A tryptophan on a helix, close to the open edge of a β-strand, is the landmark of this site. It belongs to the target, an NTF2 fold immunity protein domain-containing protein from Flavobacteriaceae. Every structure and every effect on binding described here comes from computation, with none measured.

Target sequence: MTETEQTLRQRFTAFLQAMYNWETEANRVDEEEVEKKKTLSWEDFCDKQTELRTPIYKEYVTNRERKNGGPEYTSHGFPPNYDPSKETITEVQITGKKASIFTDRVYAGMNYKREYKYKLVEGRWLLDTIKEQYLPENRDPEKWKSVII

Starting binder, 66 residues: QEKEIFSITLSVPEGMEDVALEYVKEFLEKFKEEGKNNFRFYIRIRPNEKIDFSGLSPEEILELLQ

Predicted complex (target, then binder):
Amino acid sequence: MTETEQTLRQRFTAFLQAMYNWETEANRVDEEEVEKKKTLSWEDFCDKQTELRTPIYKEYVTNRERKNGGPEYTSHGFPPNYDPSKETITEVQITGKKASIFTDRVYAGMNYKREYKYKLVEGRWLLDTIKEQYLPENRDPEKWKSVII
Amino acid sequence: QEKEIFSITLSVPEGMEDVALEYVKEFLEKFKEEGKNNFRFYIRIRPNEKIDFSGLSPEEILELLQ
Repeated sequence: MTETEQTLRQRFTAFLQAMYNWETEANRVDEEEVEKKKTLSWEDFCDKQTELRTPIYKEYVTNRERKNGGPEYTSHGFPPNYDPSKETITEVQITGKKASIFTDRVYAGMNYKREYKYKLVEGRWLLDTIKEQYLPENRDPEKWKSVII
Repeated sequence: QEKEIFSITLSVPEGMEDVALEYVKEFLEKFKEEGKNNFRFYIRIRPNEKIDFSGLSPEEILELLQ
């Protein structure tokens, strides 16, 4: 395995772990402080999540306008959207300043394949696009759809 | 396992609620296709109260979200 591939894999794993950690705490705070104790308003909760997600996006994700994504668009719940224990790298492809990490992913007992598309930007591999393919037994395996990021 | 939880809470930019709703419907369609009825569904798309859809099938939830 090349040093470049090792770095890409490490950055991918770190992204999944960062998002998992953020979402796990967000779920706890929403349940405890917003829903149960009502000591935190929904608006303030959302502002805080944007604040917490922003450094993750700056470290790992390309800086471009995302209509339905970015640090302001939050999705949290059960199961977590990104879970390093539920996603396995199956292939890594690197071509010049672009790369793809392919995974097998389990989400709520449903099987997916994902492609995490990366760009090398100023010496760092940044995640640009996620595509996924839902793999039910009798469904069309050829369709790939964009994941909101 | 008797009842698992599927919970999704989305915060979206103003005016994008329909996009978020379609995203949720895509998940529900997959639950329907897989015949997964052992989940308690909690869905929240805006600063609304969390909606508990427990006891409803994915098909019933999809009809309510129309």

The binder's first strand pairs with the target's Thr74, His76 and Phe78, its second strand reaches the target's Trp42, and its first helix lies across the target's Tyr107, Met110 and Tyr134. Each round mutates the template, meaning the best design so far.

What does S7P do in the binder's first strand? It is predicted to diminish binding drastically. Ser7 forms a backbone hydrogen bond with the target's Phe78, whereas the proline variant cannot be placed reliably. Proline has no amide hydrogen and distorts strands, so it probably disrupts the pairing.

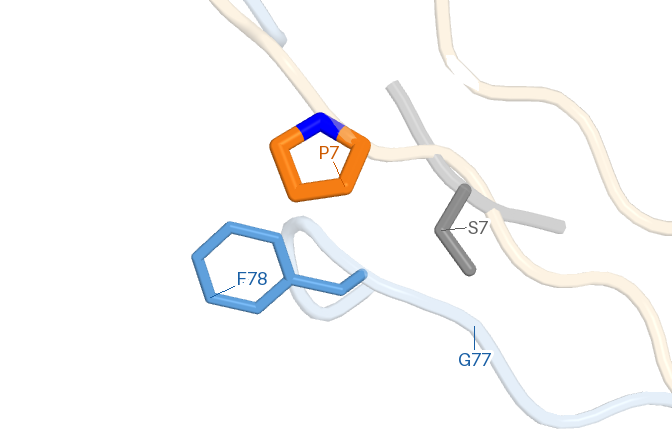
S7P beside the target's Gly77 and Phe78, with the old side chain gray, the new one orange and target residues blue. Dashes in these pictures mark polar contacts in a single prediction; the discussion ignores those that don't recur across predictions.

How does M16K fare, in the loop after that strand? It is predicted to boost binding and becomes the template. Methionine rests against the target's Lys67. Lysine hydrogen-bonds to that residue's backbone and to the target's Asn68, and leans on Tyr73. An amine on a long stem seems to suit this partly polar loop.

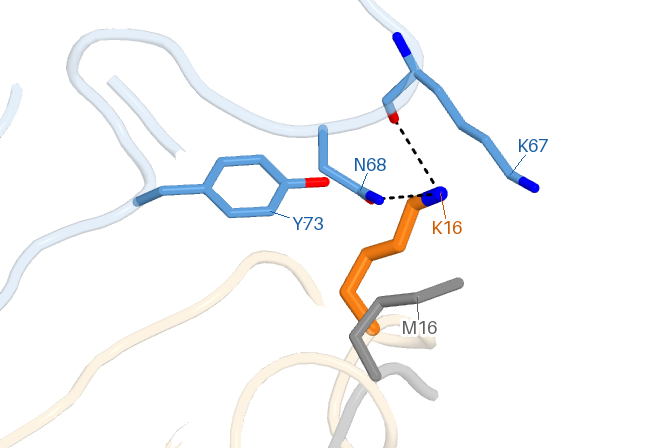
M16K with the target's Lys67, Asn68 and Tyr73.

What comes of Y23M/E34F/R44I? Predicted binding diminishes. Met23 reaches the target's Ile148, and Ile44 meets its Trp42 as arginine did. Phe34, however, gives up the glutamate's contact with the target's Met110 and hydrogen bond to Tyr134, a plausible cost, though no mutation is isolated.

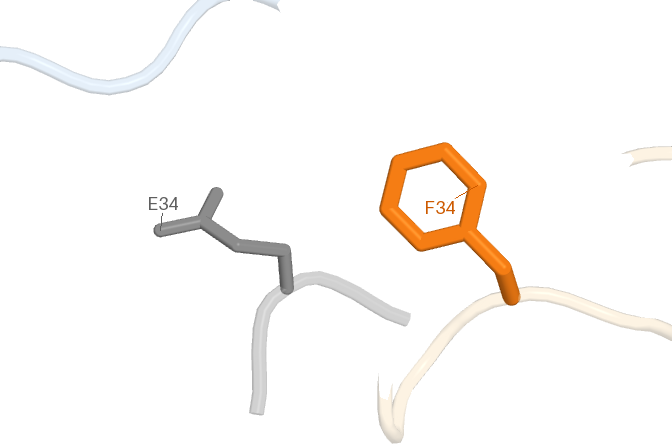
E34F, with the old binder overlaid on the new pose and no target residue near enough to draw.

And F6L/K30T? Predicted binding is about level, so the template stays. In the first strand, Leu6 keeps the target's Pro79 and Ala108 but loses Tyr107. On the helix, Thr30 trades the target's Tyr112 for Met110 and retains Tyr134. Smaller side chains appear tolerable here.

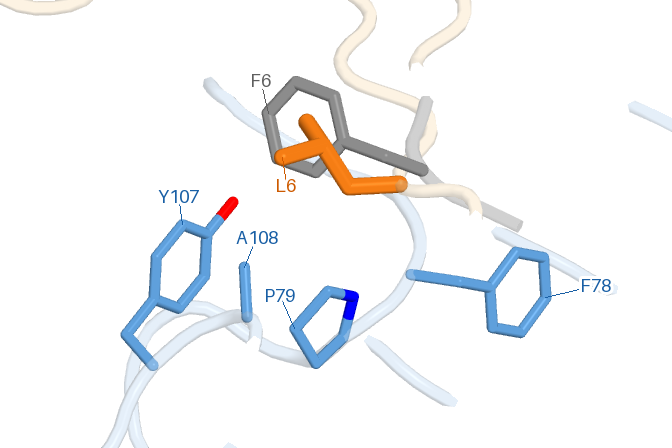
F6L among the target's Phe78, Pro79, Tyr107 and Ala108.

Where does L10V/P13A/V19L lead? To a steep fall in predicted binding. Position 10 shifts from the target's Ser75 to Tyr73, Ala13 loses proline's hold on Glu72 and Tyr73, and position 19 stays against Asn68. The binder's Lys16 also loses its hydrogen bond to that asparagine, so the loop region may have loosened.

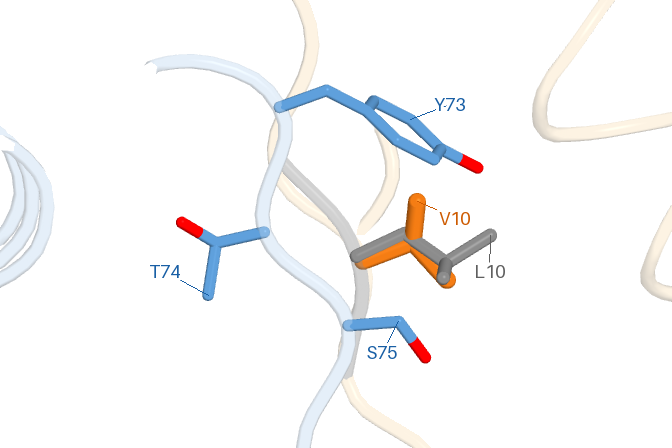
L10V near the target's Tyr73, Thr74 and Ser75.

Does E4L/V12I/R44F make a difference? It is predicted to diminish binding. Leu4 loses a faint contact with the target's Ala108, while Ile12 and Phe44 keep their target partners, Tyr73 and Trp42. Such similar contacts leave the decline unexplained.

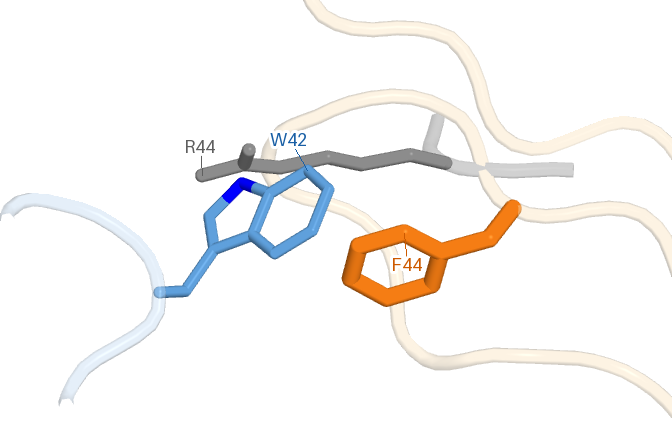
R44F beside the target's Trp42, with the old binder overlaid on the new pose.

What happens with F6V/E49G? The pair is predicted to boost binding and is carried forward. Val6 lets go of the target's Tyr107 but keeps Pro79 and Ala108, and loop position 49 has no stable contact either way. The binder's Lys30 gains a salt bridge to the target's Glu142, although like charges also draw close. That bridge may help, as may valine's preference for strands.

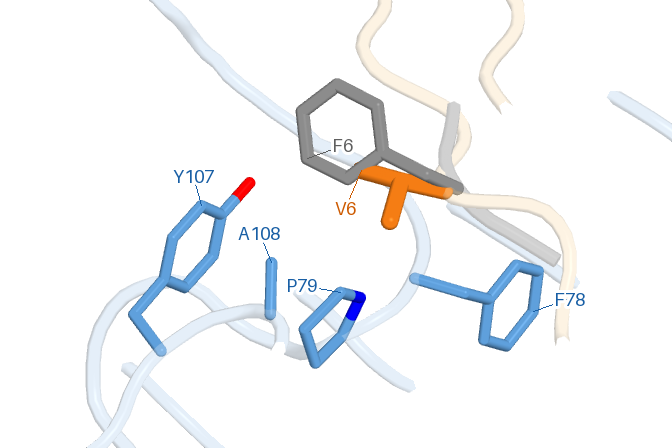
F6V with the target's Phe78, Pro79, Tyr107 and Ala108.

Does P47E matter? Predicted binding hardly moves, and the mutation is not kept. The proline only grazes the target's Glu43 and the glutamate only grazes Trp42, as befits a loop position on the fringe.

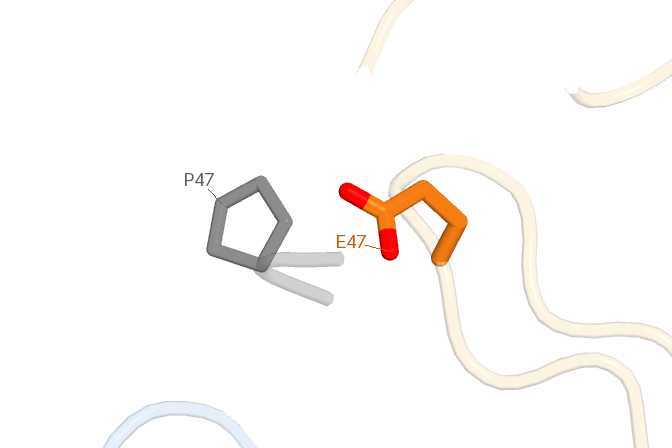
P47E, with the old binder overlaid on the new pose and no target residue within drawing range.

What about L10F/S11N/R46M, spanning both strands? A boost in predicted binding makes this the template. Phe10 stays on the target's Ser75. Asn11 retains the backbone pairing with the target's Thr74 and contact with Trp42, and takes over two former target partners of Arg46: Cys46 and the Glu72 backbone. Met46 settles against Trp42. This division of labor may outweigh losses elsewhere, including the hydrogen bond from the binder's Lys16 to the target's Asn68.

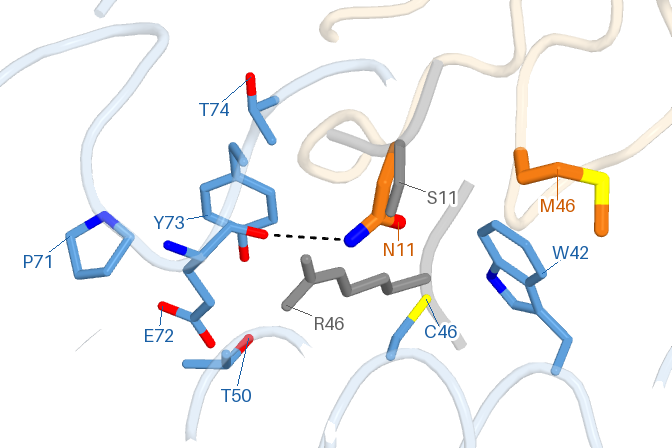
S11N and R46M with target residues including Trp42, Cys46, Glu72 and Thr74.

How does E26D/Y42K/K50I compare? It is predicted to diminish binding. The binder's Lys42 gains a salt bridge to the target's Glu35, and position 50 stays out of contact. On the helix, Asp26 loses the glutamate's bridge to the target's Lys145, perhaps because it is too short.

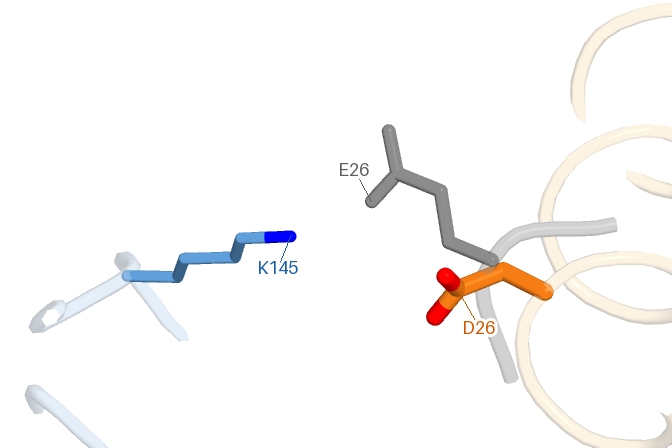
E26D and the target's Lys145.

What follows from E2S/K30R? Binding diminishes in the prediction. Position 2 has no lasting contact before or after. Arg30 still touches the target's Tyr134 and remains near the like-charged Lys145, but drops the bridge to Glu142, which may leave repulsion uncompensated.

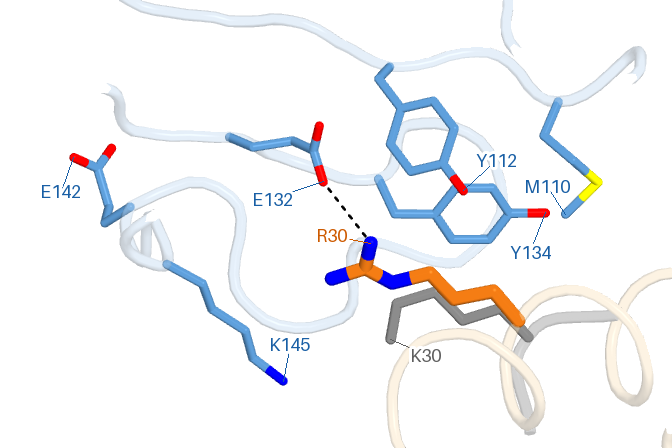
K30R amid target residues including Tyr134, Glu142 and Lys145.

What is the effect of F27R/F39H? Together they diminish predicted binding. Arg27 exchanges contact with the target's Tyr107 for a salt bridge to Glu132, and His39 hydrogen-bonds to the backbone of the target's Ala108, where phenylalanine nestled. Polar links may be poor payment for nonpolar cover on this patch.

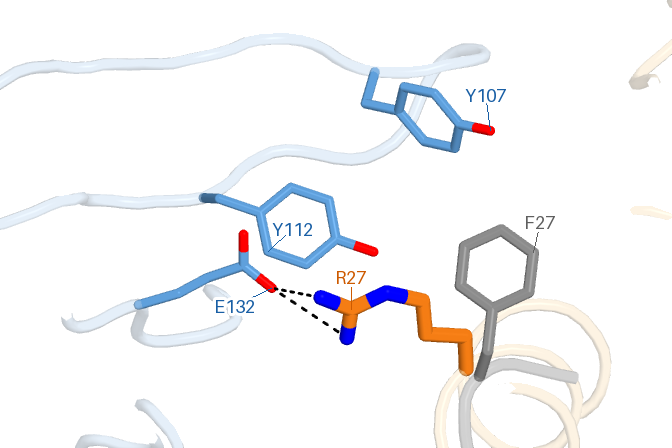
F27R with the target's Tyr107, Tyr112 and Glu132.

How is T9Y received? Predicted binding is essentially unchanged, and threonine stays. Tyrosine loses the target's Trp42 but preserves both contact and backbone pairing with His76, suggesting that the main chain does much of the work here.

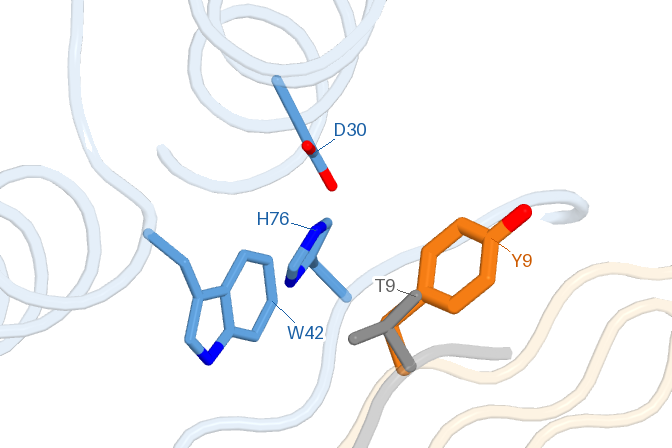
T9Y near the target's Asp30, Trp42 and His76.

And E26Y, on the helix? It is predicted to diminish binding sharply. Tyrosine lies against the target's Lys145 and hydrogen-bonds to Glu132, but cannot replace the salt bridge. The binder's Lys30 loses its bridge to the target's Glu142 too. With the aspartate variant, this suggests that position 26 needs both charge and reach.

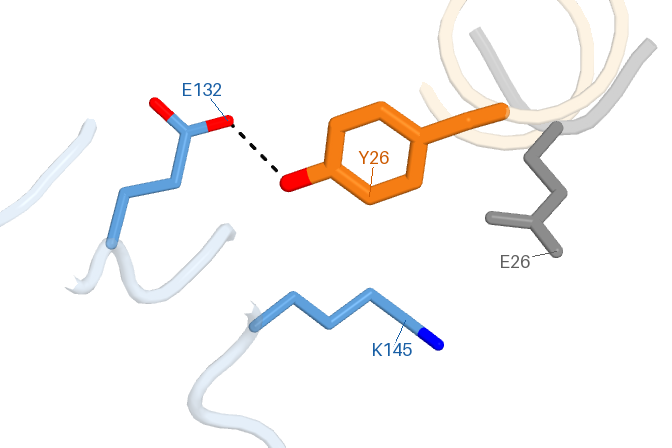
E26Y between the target's Glu132 and Lys145.

What does K36M bring to the loop after the helix? Diminished binding, according to the prediction. Both side chains touch the target's Met110, so the contacts offer no explanation.

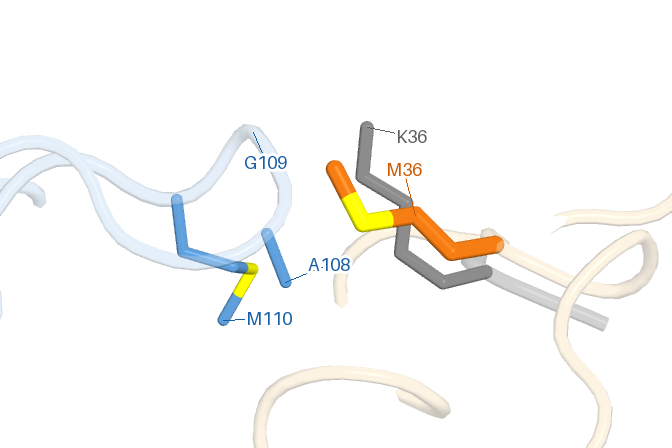
K36M beside the target's Ala108, Gly109 and Met110.

How does F27W/K36E turn out? Predicted binding diminishes greatly. Trp27 keeps the target's Tyr107 and adds a hydrogen bond to it, but Glu36 leaves Met110, and the binder's Glu26 and Lys30 lose their salt bridges. Either the bulkier ring or the reversed charge could be unsettling the helix.

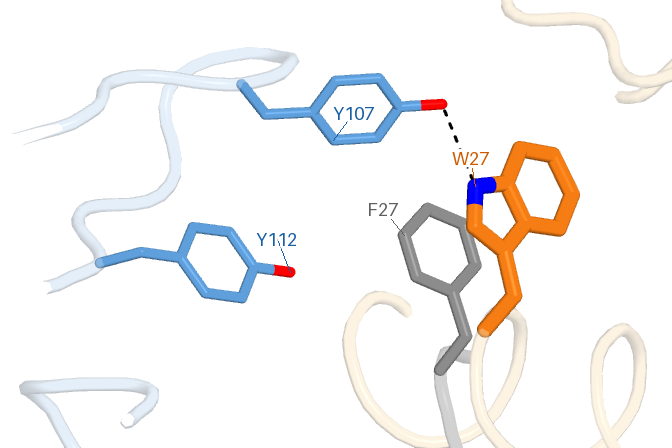
F27W with the target's Tyr107 and Tyr112.

What of N11Q/M46K? This pair is predicted to diminish binding. Gln11 touches more of the target and hydrogen-bonds to its Trp42, but loses the Glu72 backbone. Lys46 stays on that tryptophan and adds a bridge to the target's Glu35. The shorter amide may fit better, or the tryptophan may prefer an uncharged neighbor.

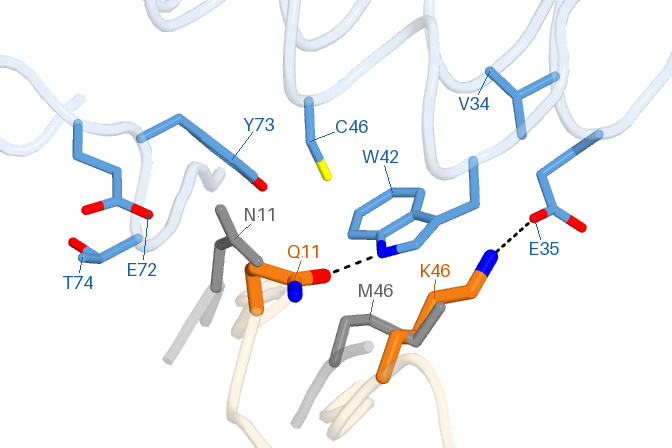
N11Q and M46K with target residues including Glu35, Trp42, Cys46 and Glu72.

Where does V6E/F31Y leave the design? With predicted binding heavily diminished. Glu6 lies against the target's Pro79 and Ala108. Tyr31 keeps the target's Met110 but swaps nonpolar contact with Ala108 for a hydrogen bond to its backbone. Both put polar groups on a greasy patch, where shedding water is probably costly.

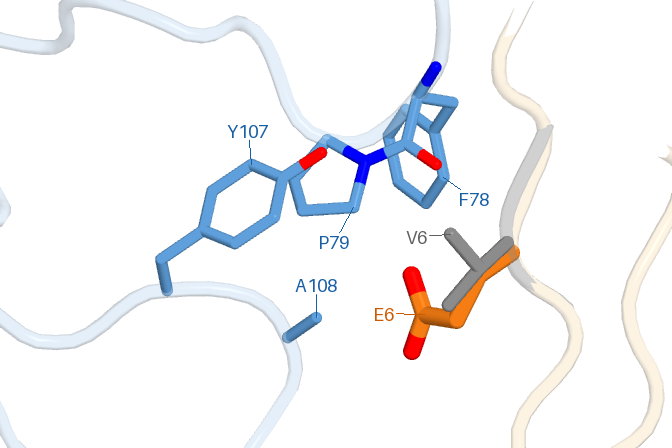
V6E among the target's Phe78, Pro79, Tyr107 and Ala108.

The best design overall combines M16K, F6V/E49G and L10F/S11N/R46M. It is predicted to bind far better than the start, with a confidently modelled interface.

Final sequence: QEKEIVSITFNVPEGKEDVALEYVKEFLEKFKEEGKNNFRFYIRIMPNGKIDFSGLSPEEILELLQ

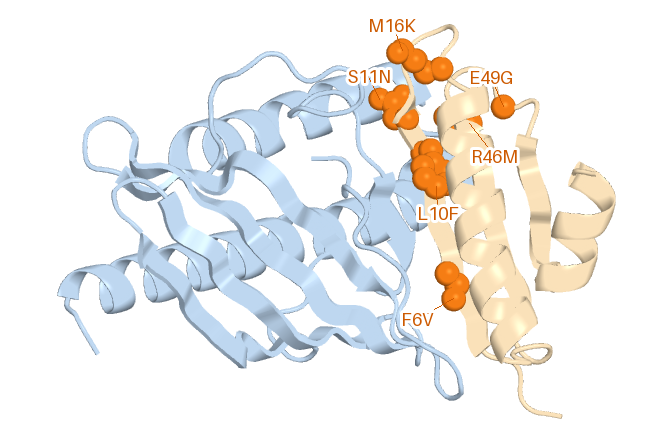
The final complex, with the target pale blue, the binder pale orange and side chains that differ from the start as orange spheres.

The predictions favor a binder whose positions 7, 9 and 11 pair through the backbone with the target's Phe78, His76 and Thr74. Around the target's Trp42, they favor Asn11 and Met46 together with Phe10, while the binder's Arg44 bridges to the target's Asp30 and Glu35. Lysine is preferred to methionine at 16, although its contacts do not persist in the final model.

The target's nonpolar patch, from Pro79 to Tyr107, Ala108 and Met110, appears to want a hydrophobic residue at binder position 6 and phenylalanines at 27, 31 and 39. At the rim, the binder's Glu26, Lys30, Glu34 and Lys36 are favored opposite the target's Lys145, Glu142, Tyr134 and Met110, respectively. Several of these preferences rest on grouped mutations and remain tentative. The predictions argue against proline at 7, polar groups on the nonpolar patch, and trading the helix's salt bridges for new contacts.